User: The target is formate dehydrogenase subunit delta from Pseudonocardia.

Target sequence: MKREESSIPTNVRMANDLAPYVRHFPAAVAHVELAEYLRRYWDSRMRLALFAQIDADQSGSDPLVLAAVALLRGQGTSLPDGP

Starting antibody Fv, with heavy (HC) and light (LC) chains each numbered sequentially: VH: QVQLVQSGAEVKKPGSSVKVSCKASGGTSSTDQDGWVRQAPGQGLEWVGSVILLYRKTNYARKFQGRVTITADKSSNIAYMELTSLRFEDTAVYYCARDRSYYYTIGNQIITELSVVWGQGTTVTVSS VL: QSALTQPPSASGSPGQSVTISCTGTYNDIRNSDDVSWYQQHAGKVPKLMIFEVNQRPSGVPDRFSGSKSGNTASLTVSGLQAEDEADYYCSSSTGNRTTHVFGGGTKLTVL

Modelled complex:
């Protein structure tokens, strides 16, 4: 049976829906591309709500979303060096 | 370096449609967005709409809602803006512009950069 | 009101500072972190000078600065030079980044 959609918080669901779109990037950087998208196109309130929802319960979150959020919060190991 | 090249000038009659293309050189990133901006003779800049290239999310200015369609073909790296039911006041230069943001570090600082590249413009003249 | 209001003209002498205002609604300016400024020389395509209220893209001189207070964003050009003579447009994202608007433009003349 498919998991009920009402059990996944809204911001987590929205972020999970983006994950397939970044999978075509090289595996080492797909989470970076997702993190940069979220930083650009989600406002700070949307990102903070996503963080709170993940902190409350990580189940239901795509692994790429978890890695991107870790990077956004400075918990990842690197961002790309500048030019 | 992204470079944008637009289709050539168009002369159209009122009530017809125009479709302007914008071909980009170079790859895309998850933050890329193609915007369409017009400028009537002697007038200022006016936003028409945009498409976020990652999953083709479009946004249109309210005054163009129902008359404009913006699309992007990922395989050819060409974006299009189609404007229907043309009026005399639609006479303008139509620009595509691609903007891209990215984050990087210098030391322990996180820096945001925004790059905006403009096409050369496409003149659309609506006359009877 | 979705339109951004700019003065139609501004002027200054070489070496002086000029500030161009951009007034909008609460949603367009006061509650927006996505205010940009573009420079357009006659016959040329626009160039981004300021984004996110006060950030300069690489290659833009630091004599260009941006700020906002209340419903008004401002572009300040210090150390005015002849090549700064151009039209300047403010821009903002509205509706939670779903729509964009431009100001009417300001012609900056260097005396």
């Amino acid at each position: 049976m498919k998991r009920e959609e009402s059990s996944i918080p809204t911001n987590v669901r929205m972020a999970n829906d983006l994950a397939p779109y970044v999978r075509h990037f090289p595996a080492a950087v797909a989470h970076v591309e997702l993190a940069e998208y979220l930083r650009r196109y989600w406002d700070s309130r949307m990102r903070l709500a996503l963080f709170a929802q993940i902190d409350a319960d990580q189940s239901g979150s795509d692994p790429l979303v978890l890695a991107a959020v870790a990077l956004l919060r400075g918990q990842g190991t690197s961002l790309p060096d500048g030019p | 370096q992204v470079q944008l090249v637009q289709s050539g000038a168009e002369v159209k009659k009122p009530g017809s449609s125009v479709k302007v293309s914008c071909k980009a050189s170079g790859g895309t990133s998850s933050t890329d967005q193609d915007g369409w901006v017009r400028q009537a003779p002697g007038q200022g800049l006016e936003w028409v709409g945009s498409v976020i290239l990652l999953y083709r999310k479009t946004n249109y200015a309210r005054k163009f809602q129902g008359r404009v369609t913006i699309t992007a073909d990922k395989s050819s790296n060409i974006a299009y803006m189609e404007l229907t039911s043309l009026r005399f006041e639609d006479t303008a230069v139509y620009y595509c512009a691609r903007d891209r943001s990215y984050y990087y570090t210098i030391g322990n600082q996180i820096i945001t950069e925004l790059s905006v590249v403009w096409g050369q413009g496409t003149t659309v003249t609506v006359s009877s | 009101q979705s339109a951004l209001t700019q003065p139609p003209s501004a002027s200054g002498s070489p070496g002086q500072s000029v500030t161009i205002s951009c007034t909008g609604t609460y949603n367009d300016i006061r509650n927006s972190d996505d205010v940009s400024w573009y420079q357009q020389h006659a016959g040329k395509v626009p160039k981004l000078m300021i984004f996110e209220v006060n950030q300069r893209p690489s290659g833009v001189p630091d004599r260009f600065s941006g700020s906002k207070s209340g419903n008004t964003a401002s572009l300040t050009v210090s150390g005015l030079q002849a090549e700064d003579e151009a039209d300047y447009y403010c821009s903002s994202s509205t509706g939670n980044r779903t729509t964009h608007v431009f100001g009417g433009g300001t012609k900056l003349t260097v005396l």

Model: All structures and binding changes here are computed predictions, not experimental observations.

User: The first step is HC T31V, in CDR-H1. The threonine touches target E36 and R40, and its backbone hydrogen-bonds to R40 and Y41. Is binding lost?

Model: Yes, predicted binding declines sharply. Valine contacts target E36, Y37 and Y41 but loses the R40 bond. The two side chains are similar in size, so the hydroxyl may matter.

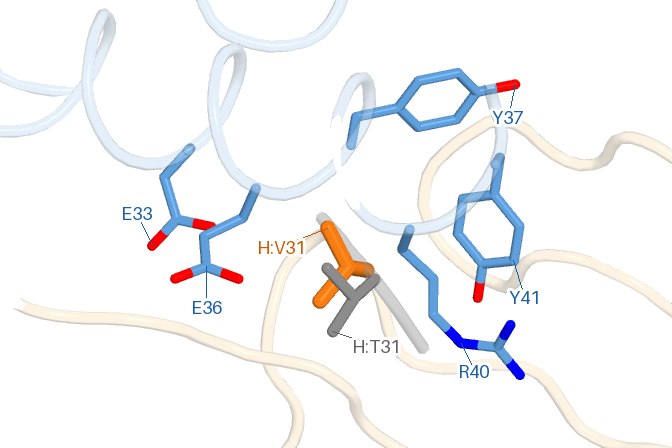
HC T31V near target E36, R40 and Y41, with the old side chain gray, the new one orange and target residues blue. Only one of the repeated predictions is pictured each time, with dashes for its possible hydrogen bonds; the description keeps to bonds found in a majority of the models.

User: HC I52 in CDR-H2 rests on target Y41, while LC R97 in CDR-L3 grazes R40 and Y41. Do HC I52F and LC R97Q together reduce affinity?

Model: Yes, they reduce predicted affinity. The antibody docks differently, with phenylalanine on target A49 and A52 and glutamine on S44. The ring may be too bulky for the original site.

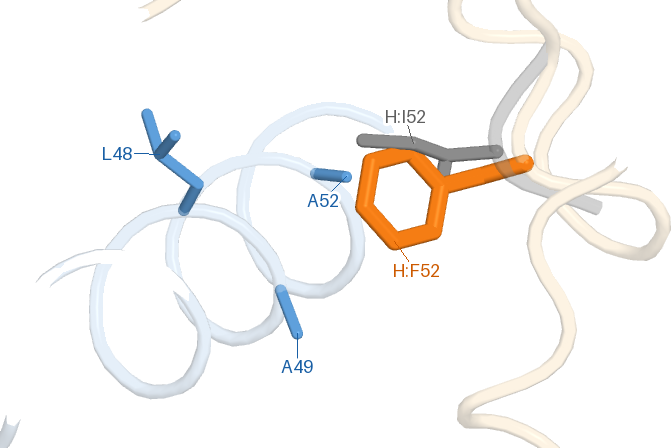
HC I52F by target L48, A49 and A52, with the old binder overlaid on the new pose.

User: In CDR-H3, HC R100 brushes target R40, and HC Y103 contacts E36 and R39. Is HC R100G with Y103V an improvement on the reference, our best design so far?

Model: No, a large predicted step backward. No reliable pose emerges to explain it, though glycine might loosen the loop.

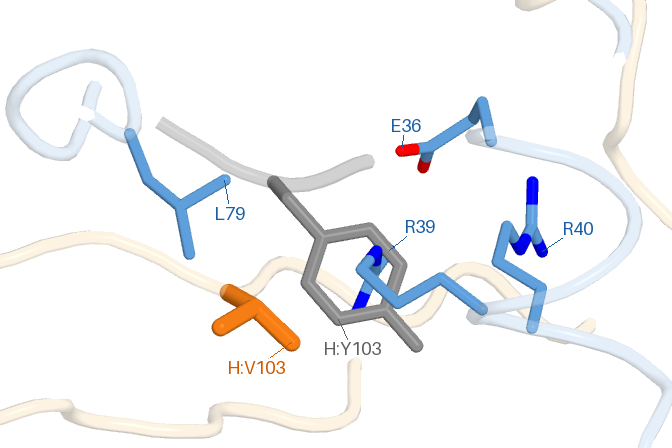
HC Y103V near target E36 and R39.

User: HC S30 in CDR-H1 touches target F25 and hydrogen-bonds to E33. Would swapping in HC S30Y improve our hit?

Model: No, a major predicted setback. The pose becomes uncertain, but tyrosine probably cannot fit where serine nestles against target E33.

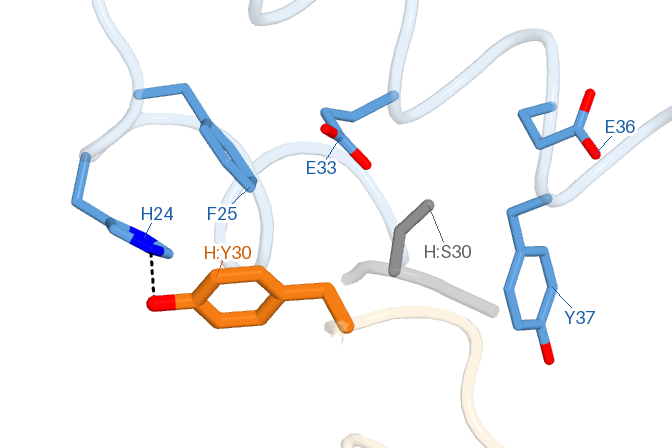
HC S30Y near target F25 and E33.

User: HC L54 in CDR-H2 lies against target Y21, V22 and Y37. How does HC L54V look, paired with Y103L at the E36 and R39 contact?

Model: Poor; modelled binding deteriorates. Leucine keeps target E36 and R39 and adds L79, but loses the backbone bond to E36. Valine hardly reaches Y21, suggesting it is too short, though either mutation could be responsible.

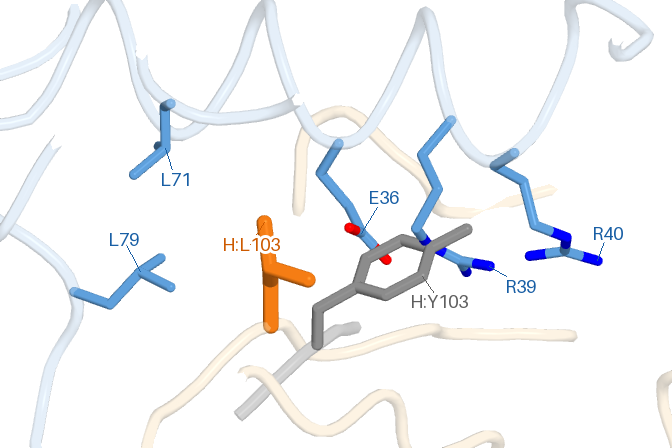
HC Y103L near target E36, R39 and L79.

User: HC D99 in CDR-H3 forms a salt bridge and backbone hydrogen bond with target R40. Should HC D99N go into affinity maturation?

Model: No; it is predicted to undermine binding badly. Asparagine scarcely touches target R40 and the pose shifts, probably because the charge pairing is gone.

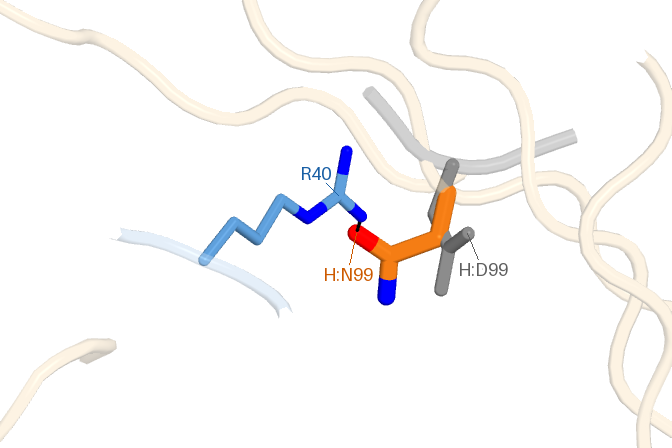
HC D99N beside target R40.

User: HC Y55 in CDR-H2 touches target L18 and Y21 and hydrogen-bonds to Y37. Is binding lost with HC Y55K plus D99Q at the R40 bridge?

Model: No, predicted binding is preserved, and the reference stays. In a shifted pose, lysine retains target L18 and Y21, while glutamine hydrogen-bonds to R40 and Y41. Its greater reach than asparagine may offset the missing charge.

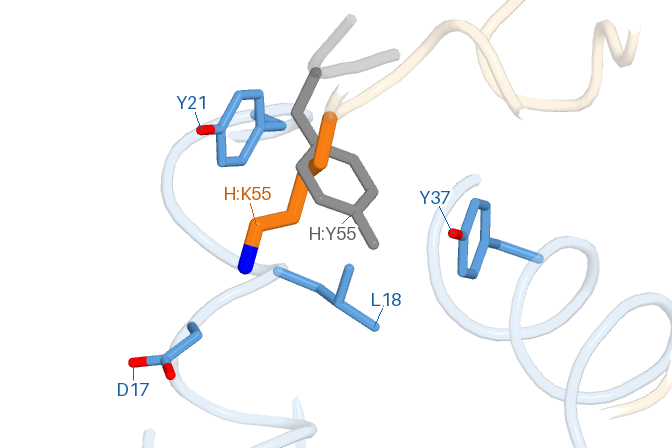
HC Y55K near target L18, Y21 and Y37.

User: Does HC D99E, at that same bridge to target R40, reduce affinity?

Model: No, it raises predicted affinity and becomes the reference. Glutamate keeps the bridge, LC D34 adds another to target R40, and HC Q33 hydrogen-bonds to Y41, although HC T31 releases R40. Length and negative charge together seem to suit this arginine.

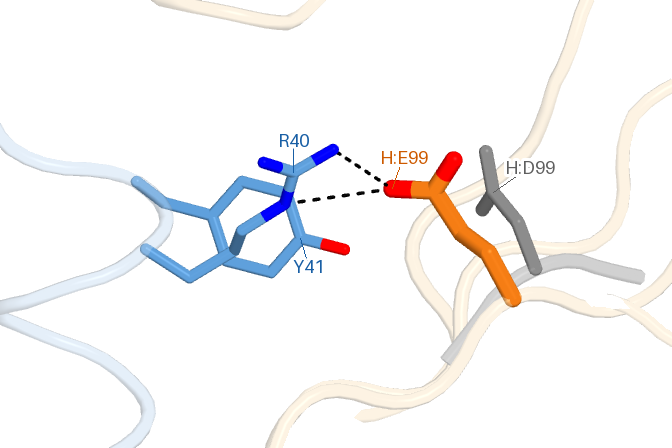
HC D99E near target R40 and Y41.

User: In CDR-H3, HC T112 touches target R39 and HC L114 touches R40. Is HC T112Y with L114R an improvement?

Model: Yes, a predicted improvement, and both carry forward. Each keeps its partner, and tyrosine may offer target R39 a broader surface. The new arginine puts like charge near R40, so the contacts do not fully explain the gain.

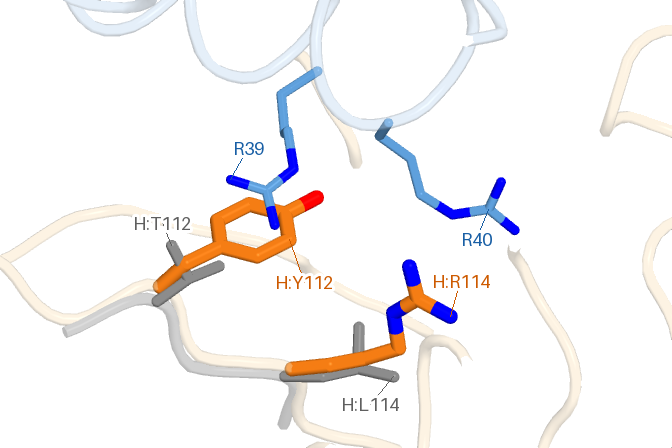
HC T112Y and L114R near target R39 and R40.

User: HC Q33 in CDR-H1 skims target R40 and Y41. HC T105 in CDR-H3 touches L79 and bonds backbone-to-backbone with P80 and G82. Would HC Q33I with T105H improve our hit?

Model: No, a predicted setback. Isoleucine settles on target Y41. Histidine keeps L79 and the backbone pairing but loses threonine's additional hydrogen bond to P80, which may contribute.

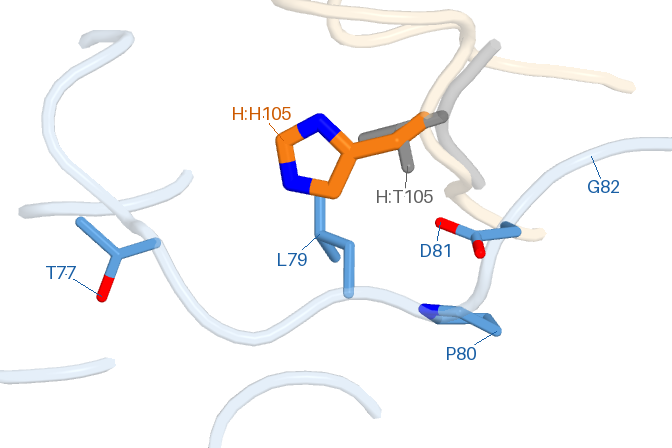
HC T105H near target L79, P80 and G82.

User: HC Y102 in CDR-H3 grazes target E36, and LC E52 in CDR-L2 forms a salt bridge with R39. How does HC Y102L with LC E52S look?

Model: Poor; computed binding weakens. Leucine remains marginal at target E36, and serine makes no lasting contact, making the lost bridge the likelier cause.

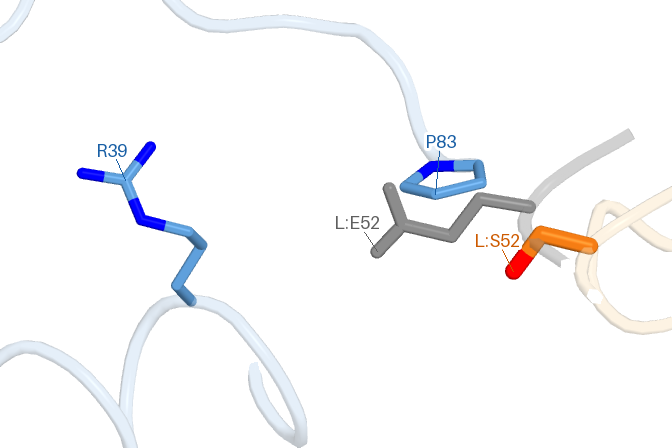
LC E52S near target R39 and P83.

User: HC Y103 now contacts target A35, E36, R39, L72 and L79. Should HC Y103N go into maturation with LC E52L, at the R39 bridge?

Model: No; the pair severely undermines predicted binding. Asparagine holds target E36 and R39 and hydrogen-bonds to Q75, but gives up the hydrophobic contacts. Leucine cannot form the bridge, and the losses may compound.

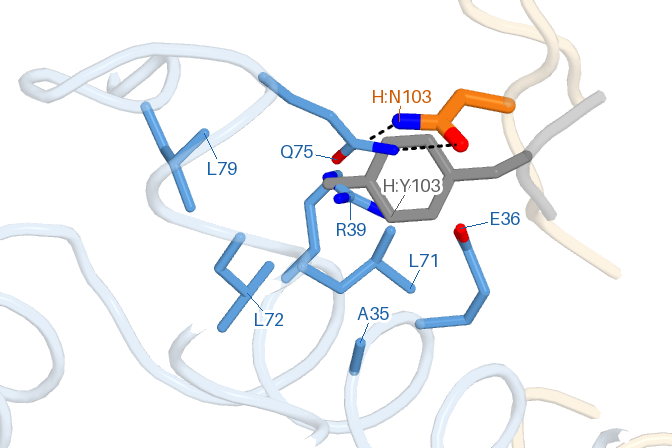
HC Y103N near target E36, R39, Q75 and L79.

User: HC Y55 sits on target Y21 and Y37, and HC Y102 only brushes E36. Is binding lost with HC Y55V and Y102R?

Model: No, predicted binding is gained, making this the reference. Valine touches both target tyrosines without the Y37 hydrogen bond. Arginine forms salt bridges with E33 and E36, plausibly driving the gain, though it is not tested alone.

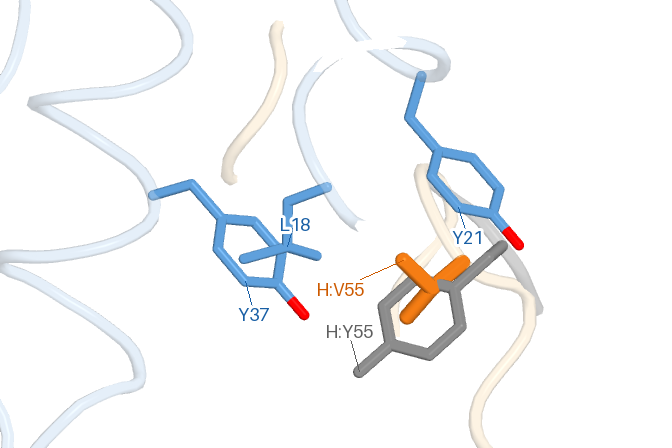
HC Y55V near target Y21 and Y37.

User: HC Y103 spans target A35, E36, R39, L72 and L79, while its CDR-H3 neighbor Y104 covers P80 through P83. Do HC Y103V and Y104R reduce affinity?

Model: No, predicted affinity is about unchanged, so the reference stands. Valine keeps target E36 and R39, arginine finds no stable partner, and HC T105 releases the target's tail. The contacts do not explain this tolerance, but neither tyrosine appears indispensable.

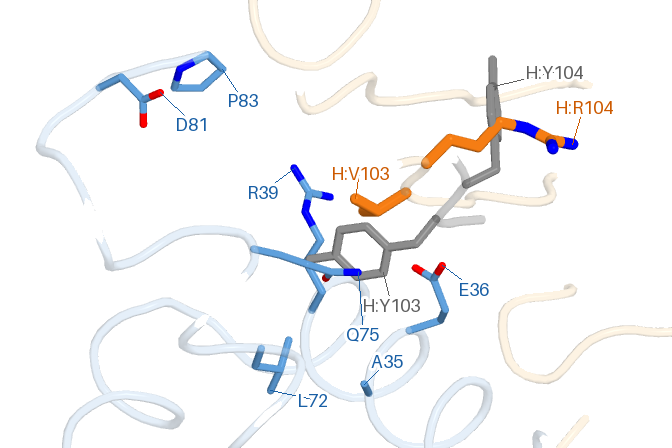
HC Y103V and Y104R near target E36, R39, D81 and P83.

User: Is HC I52D, replacing the isoleucine against target Y41, an improvement?

Model: No, a big predicted step backward. Aspartate still touches target Y41, but HC T31 no longer packs there. Burying a charge against that ring is probably costly.

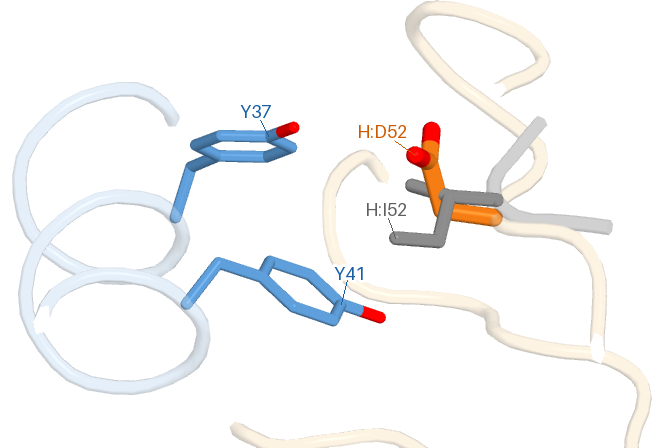
HC I52D near target Y37 and Y41.

User: HC T31 contacts target E36 and Y41, and HC Y104 covers P80 through P83. Would HC T31D with Y104W improve our hit?

Model: No, a severe predicted setback. Tryptophan keeps only target G82 and P83, aspartate disengages, and HC S30 loses bonds to E33. Repulsion from target E33 and E36 may contribute, and this fits the earlier sensitivity at HC T31.

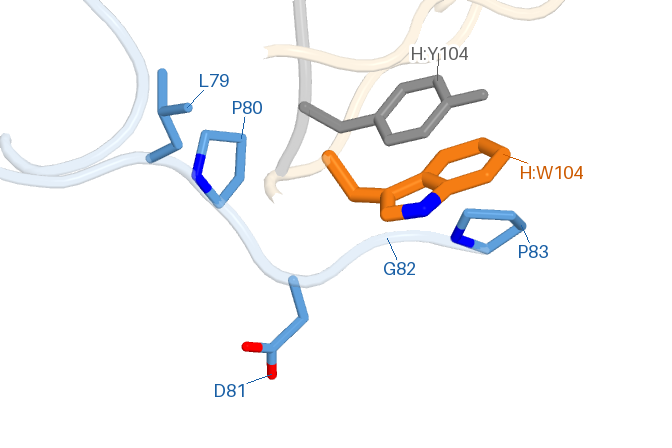
HC Y104W near target P80, G82 and P83.

User: Which design is best overall, and what does this target want?

Model: The step 13 design, carrying HC Y55V, D99E, Y102R, T112Y and L114R, is predicted to bind far better than the start, with a confidently modelled interface.

Final sequence: VH: QVQLVQSGAEVKKPGSSVKVSCKASGGTSSTDQDGWVRQAPGQGLEWVGSVILLVRKTNYARKFQGRVTITADKSSNIAYMELTSLRFEDTAVYYCARERSRYYTIGNQIIYERSVVWGQGTTVTVSS VL: QSALTQPPSASGSPGQSVTISCTGTYNDIRNSDDVSWYQQHAGKVPKLMIFEVNQRPSGVPDRFSGSKSGNTASLTVSGLQAEDEADYYCSSSTGNRTTHVFGGGTKLTVL

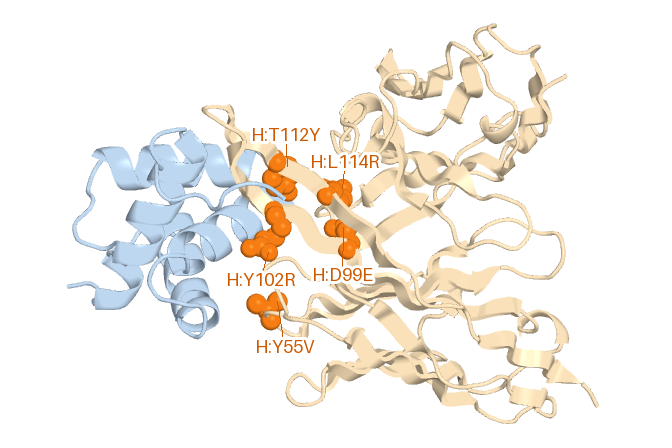
The final complex, with the target pale blue, the binder pale orange and the changed side chains as orange spheres.

The predictions favor matching the charges along the target's helix: HC E99 and LC D34 for R40, LC E52 for R39, and HC R102 for E33 and E36. They favor small hydroxyl side chains at HC S30 and T31, and aliphatic ones at HC I52, L54 and V55 against target Y21, Y37 and Y41. HC Y112 and R114 help as a pair. HC Y103 to T105 contact the target's tail, though its grip there seems more dispensable.

They disfavor bulk at HC 30, replacing HC T31, negative charge at HC 52, a short neutral side chain at HC 99 and, on paired evidence only, removing the LC E52 acid.